Edits to a minibinder against an iron-sulfur cluster assembly accessory protein

A lone methionine sits among the strands, helices and proline-dotted loops of this site on the target, an iron-sulfur cluster assembly accessory protein. Every structure and outcome here is a computed estimate, plausible but not measured.

Target sequence: MLTVTATAKEKLKETLQEQTTDPEEAIRLIPDPSDPNQLSFTLDKEKEGDHVVESEDGRKVLLVAPDLAPALGEMVMDYQETPEGAGYTISKLAPGK

Starting 84-residue minibinder: RLLNIPIYLPGGPGMPFLRVEDDDGNPVVAVVEVEDDELVFTVYNPSDEQYRRVRREAERIFERVKREYPEPEKLELRIVRERR

In silico complex, binder last:
């Protein structure tokens, strides 16, 4: 299952609050419809079978559909801010640590 | 609607995915990797129809990748069916 760091959860919550006032909406991670080598975010409501990530206060912040979630099962989503730009990373955890 | 927020994936611009749908519109995603002269498609929880579609598309992609591979005769295709 995709692991989401505390930093990423908080930033997802901030982003979600900027994008919608609907408490039933969360950010959905999807394959980019225009680029098969990329992932993107959209806004959506939870659907049956979704993997759901919650912020520490229990707000649903990230949704991953059951067709995508298994492919990300050994990965970590984190958030970074660099001089080149801010964004999310998805990468593999180091083995056994 | 898509949000304009960067997502950075391992291995340069991203991790390649192959997404196919069956006749009923039910999708499945395979992860595409090249390692040790193998082009590997790993597909999770497919139906038999979804698996056949992944295999067909994987064979098409393999022919394209093989033509551009440094030593084409060494590249092999592997399609892995996994449960998760």
């Amino acid at each position: 299952m995709l692991t989401v760091t505390a930093t990423a959860k908080e930033k997802l919550k901030e982003t979600l609050q900027e994008q919608t006032t609907d408490p039933e909406e969360a950010i959905r991670l999807i394959p980019d419809p225009s680029d098969p080598n990329q992932l993107s975010f959209t806004l959506d409501k939870e659907k049956e079978g979704d993997h759901v990530v919650e912020s520490e206060d229990g707000r649903k912040v990230l949704l991953v559909a059951p067709d995508l979630a298994p492919a990300l099962g050994e990965m970590v989503m984190d958030y970074q801010e660099t001089p080149e730009g801010a964004g999310y990373t998805i990468s593999k955890l180091a083995p056994g640590k | 609607r898509l949000l304009n927020i960067p997502i950075y994936l391992p291995g340069g611009p991203g991790m390649p995915f192959l997404r196919v749908e069956d006749d009923d519109g039910n999708p499945v995603v395979a992860v595409v990797e090249v390692e040790d002269d193998e082009l590997v498609f790993t597909v999770y929880n497919p139906s038999d129809e979804q698996y056949r579609r992944v295999r067909r598309e994987a064979e098409r992609i393999f022919e394209r990748v093989k033509r551009e591979y440094p030593e084409p005769e060494k590249l092999e295709l592997r399609i892995v069916r996994e449960r998760r």

Each candidate is made from and compared with the working design, the best so far. Edits always refer to the binder.

1. Loop residue P13 has no assignable contacts, since the starting design has no reliable placement on the target. What verdict describes the predicted binding consequence of P13→N? Result: None. The candidate ranks about the same and is not kept. A more flexible, polar residue leaves the placement unresolved.

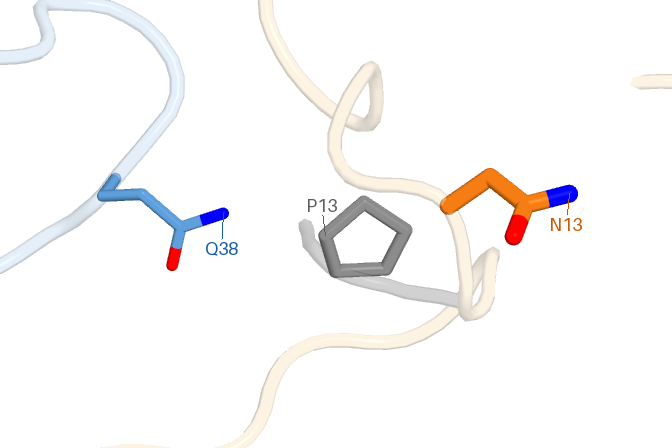
P13→N beside target Q38, with the old side chain gray, the new one orange and the target blue. Here and below, any dashes link polar atoms that lie close in one sampled model; the text goes by what most predictions agree on, which may be fewer bonds.

2. Suppose L9→D puts a negative charge on the first strand, where the leucine's partners are unknown. What happens to predicted binding? Result: It probably weakens. Losing a hydrophobic side chain may be the cost, but there is still no dependable pose to confirm this.

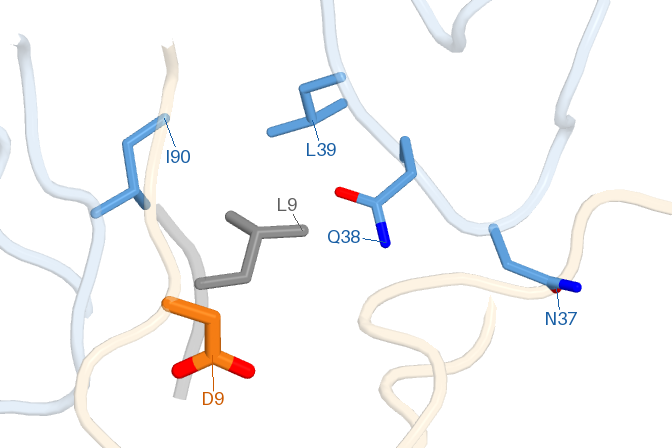
L9→D with target N37, Q38, L39 and I90.

3. I5→L reshapes a loop side chain and F17→Y adds a hydroxyl on the second strand, both at positions without established contacts. Should this count as a gain of binding? Result: No, it is predicted to lose binding. The pose stays uncertain, and neither edit can be blamed alone.

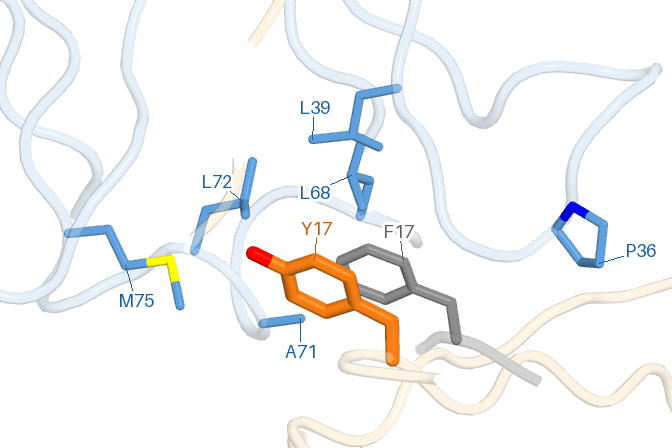
F17→Y with target P36, L39, L68, A71, L72 and M75.

4. How would L2→I in a loop and P16→G in the second strand, where contacts are likewise unknown, change the interaction? Result: They are predicted to strengthen it greatly, and this becomes the working design. The binder now has a defined pose, with I2 against target P33 and S40, and G16 grazing target P36 and N37. Removing proline may let the strand settle, or isoleucine may fit better; the effects cannot be separated.

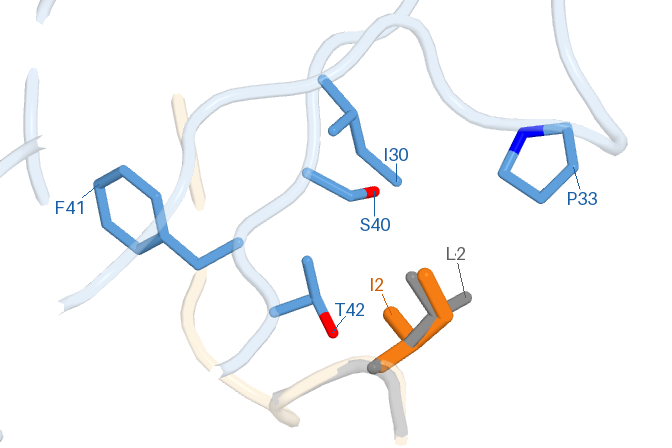
L2→I with target I30, P33, S40, F41 and T42.

5. Binder Y44, on the fourth strand, rests against P70 and A71 in a target helix. How is the outcome of Y44→P best characterised? Result: Severely impaired binding is predicted, and the pose becomes unreliable. Proline removes both the aromatic ring and a backbone hydrogen-bond donor, so it may disturb the strand as well as the contact.

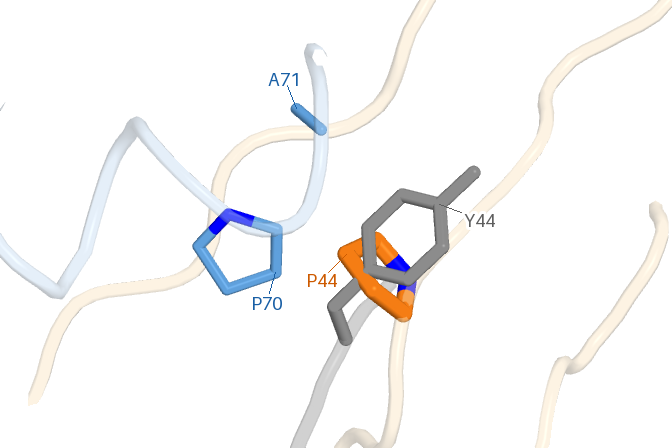
Y44→P with target P70 and A71.

6. Binder V32, on the third strand, makes no consistent target contact. What is the predicted consequence of V32→F? Result: Improvement. The gain is large, and the edit joins the working design. F32 reaches target P36, binder F17 gains packing with target A71 and M75, and the backbone of binder P13 hydrogen-bonds to target N37. Aromatic rings pack well against proline, which may help seat the surrounding interface.

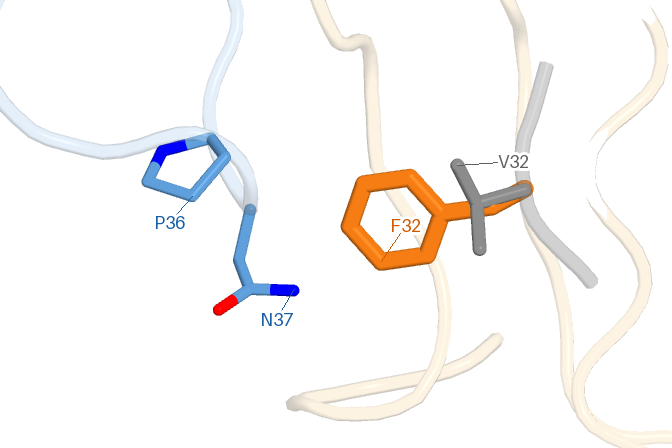
V32→F with target P36 and N37.

7. Binder I7, on the first strand, contacts target L39, S40, F41 and I90, while loop residue N45 grazes target P70. What happens if I7→M and N45→L are introduced? Result: Binding is expected to weaken. M7 trades target S40 for Y88 and T89, and L45 has no lasting contact. Binder I5 gains target T15, but binder R84 loses its packing and hydrogen bond with target P70. That loss or methionine's flexibility could be responsible.

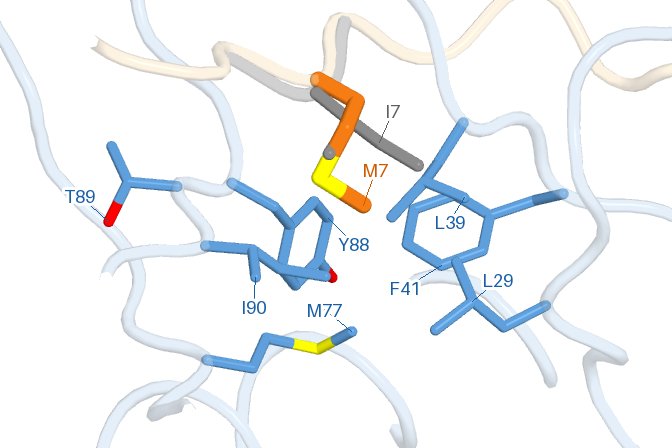
I7→M with target L39, F41, Y88, T89 and I90.

8. Binder P13 hydrogen-bonds through its backbone to target N37. Binder F17 pairs backbones with target P36 and nestles among L39, L68, A71, L72 and M75. Is P13→S with F17→Y a gain-of-binding candidate? Result: No, a large loss is predicted. Both backbone bonds survive, but Y17 loses target M75. A hydroxyl probably suits this hydrophobic pocket poorly, although serine may share the blame.

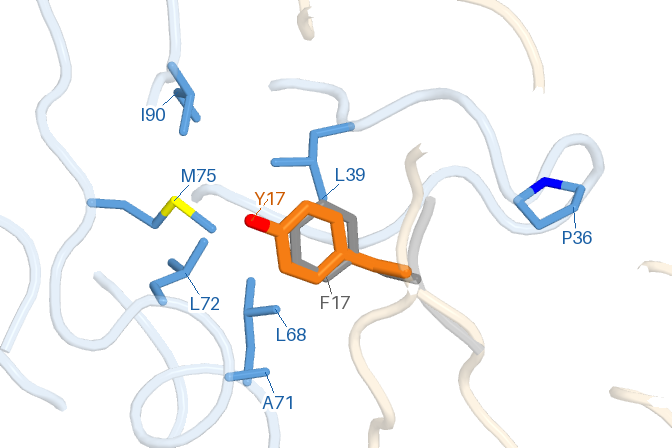
F17→Y with target L39, L68, A71, L72, M75 and I90.

9. On the third strand, binder V31 touches target A71 and binder E33 forms a salt bridge with target K92. How would V31→I with E33→Q change the interaction? Result: The pair is predicted to weaken it. I31 keeps its contact, Q33 only brushes the lysine, and binder F17 loses target M75. The missing charge pair is a likely cause, though isoleucine's bulk may contribute.

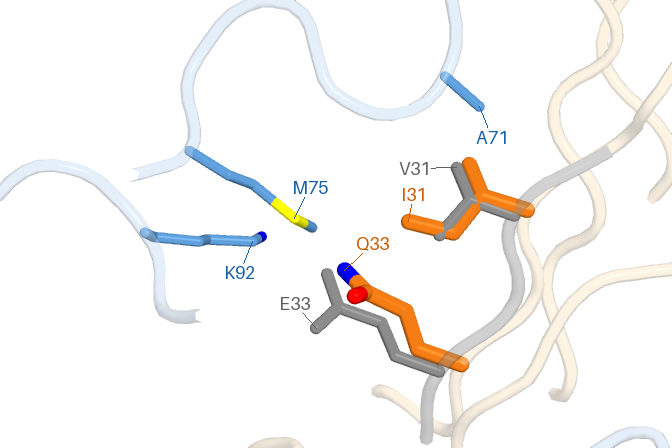
V31→I and E33→Q with target A71, M75 and K92.

10. Y44→E puts an acid in place of the ring lying against target P70 and A71. How is the outcome characterised? Result: Impaired binding is predicted. E44 retains only P70, and binder R84 loses its packing and hydrogen bond with that proline. Glutamate probably covers this nonpolar patch less well than tyrosine.

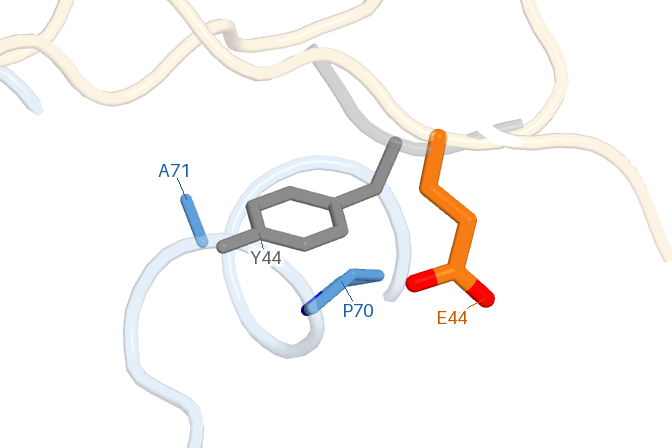
Y44→E with target P70 and A71.

11. Binder R19, on the second strand, leans on target P31 and forms a salt bridge with target D67. Which word sums up the predicted effect of R19→L? Result: Decline. L19 scarcely reaches either partner, suggesting that the position benefits from arginine's length and positive charge.

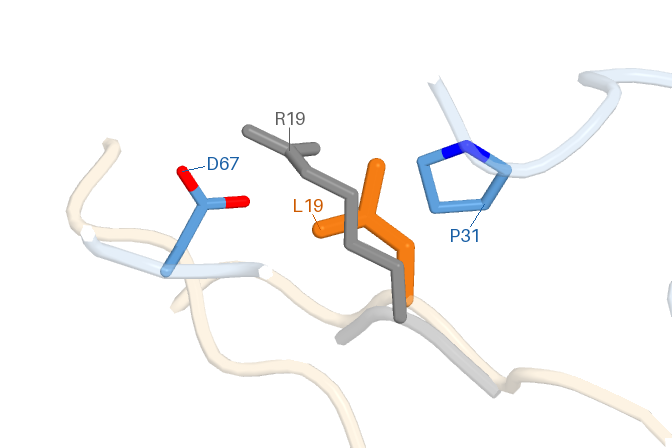
R19→L with target P31 and D67.

12. Suppose F17→M replaces the ring held among target L39, L68, A71, L72 and M75. What happens to binding? Result: It is predicted to weaken sharply. M17 keeps the backbone bond to target P36 and all the packing partners except L68. Hydrophobicity alone seems insufficient, and the broad, rigid ring probably fills the pocket better.

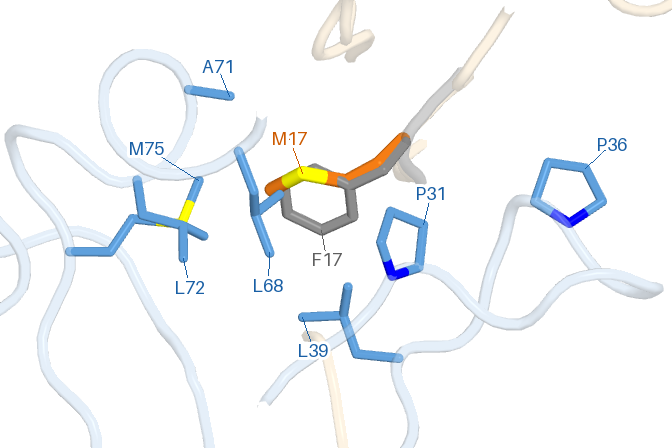
F17→M with target P36, L39, L68, A71, L72 and M75.

13. Binder L9 touches target I90, while binder F17 occupies the hydrophobic pocket. Should L9→Q with F17→L be considered a gain? Result: No, predicted binding falls steeply. Q9 leaves I90, lies against target Q38 and L39, and hydrogen-bonds to the backbones of N37 and L39. L17 retains only target L39, losing even the bond to P36. Binder P13 and M15 lose their bonds to target N37, binder V29 shifts from target D67 to A71, and binder R1 and I2 gain target T42 and I30, respectively. An underfilled pocket may drive this rearrangement, but neither edit is tested alone.

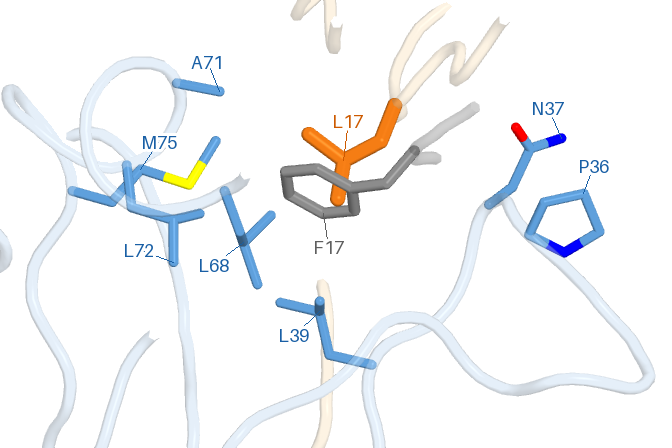
F17→L with target P36, N37, L39, L68, A71, L72 and M75.

14. Binder P10, in the loop after the first strand, rests on target S91. How would P10→F change the interaction? Result: It is predicted to strengthen it, and the edit enters the working design. F10 lies against target T89 and S91 and forms a backbone hydrogen bond with I90. The bond to target N37 passes from binder P13 to G14. Unlike proline, phenylalanine has a backbone NH, so it plausibly extends the strand pairing while adding packing surface.

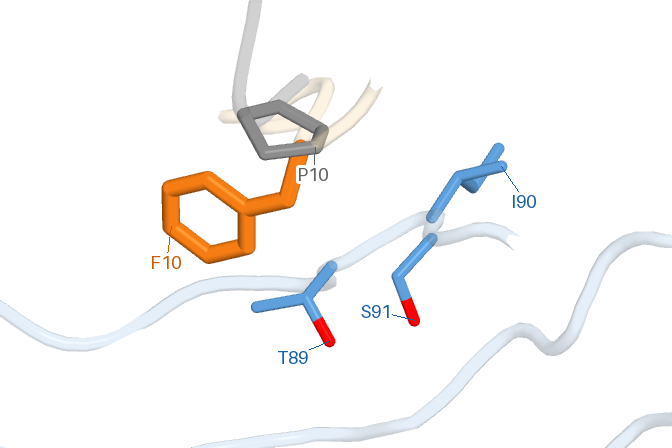
P10→F with target T89, I90 and S91.

15. Binder loop residue I2 contacts target P33. How is the outcome of I2→M characterised? Result: Essentially unchanged binding is predicted, so isoleucine stays. M2 also reaches target S40 and T42, but these added contacts bring no evident benefit.

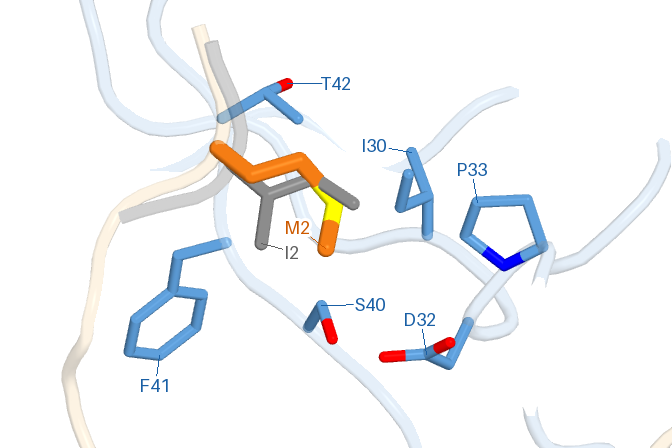
I2→M with target P33, S40, F41 and T42.

16. On the third strand, binder V29 sits against target D67 and L68, while binder E35 has no consistent target partner. What word describes the predicted consequence of V29→K with E35→R? Result: Decline. The loss is large, and no trustworthy pose remains to explain it. Lysine may fit poorly against the helix despite the nearby aspartate, or the charge reversal may be disruptive.

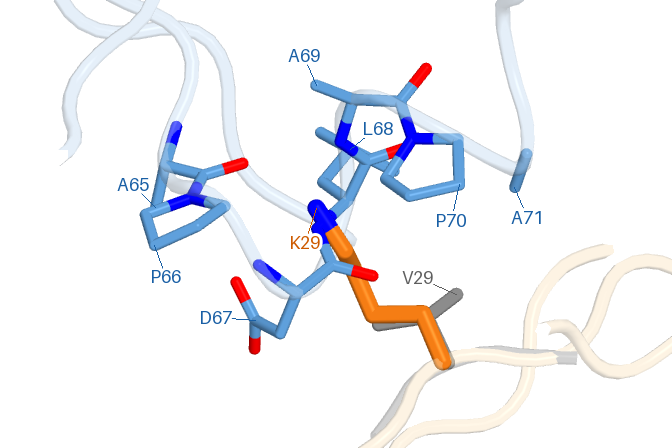
V29→K overlaid on the working design's pose, with target P66, D67, L68 and A71.

The best design is candidate 14, which carries L2→I, P10→F, P16→G and V32→F. It is predicted to bind far better than the start, with a confidently modelled interface.

Final sequence: RILNIPIYLFGGPGMGFLRVEDDDGNPVVAVFEVEDDELVFTVYNPSDEQYRRVRREAERIFERVKREYPEPEKLELRIVRERR

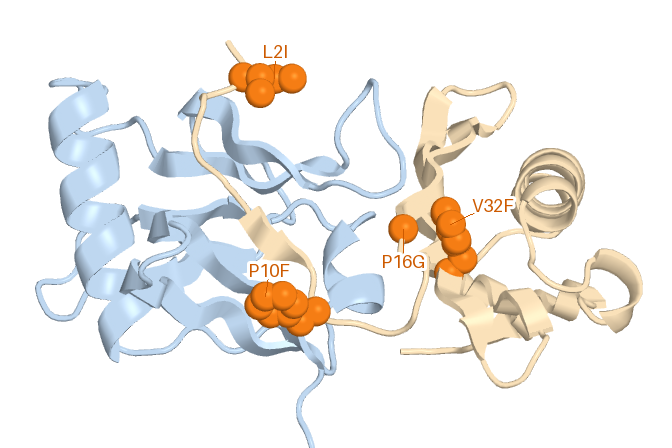
The final complex, with the target pale blue, the binder pale orange and side chains that differ from the start as orange spheres.

The predictions favor a binder that combines backbone pairing with well-fitted hydrophobic side chains. Binder L3 pairs with target F41, and binder P6, Y8 and F10 pair along target Y88 to I90, with binder I7 packed alongside. Phenylalanine is favored at binder position 17 for the pocket of target L39, L68, A71 and L72, at 32 for target P36, and at 10 for target T89 and S91. Binder Y44 covers target P70 and A71, while binder M15 meets the site's methionine, M75. Isoleucine or methionine serves at position 2, and G16 is supported only as part of a paired edit.

Around this core, the models favor complementary charges, with binder R19, E33 and R84 facing target D67, K92 and E74, respectively. They argue against replacing F17, putting proline or an acid at 44, making position 9 acidic, removing the charges at 19 or 33, and adding positive charges at 29 and 35 together, though the evidence at 33 also comes from a paired edit.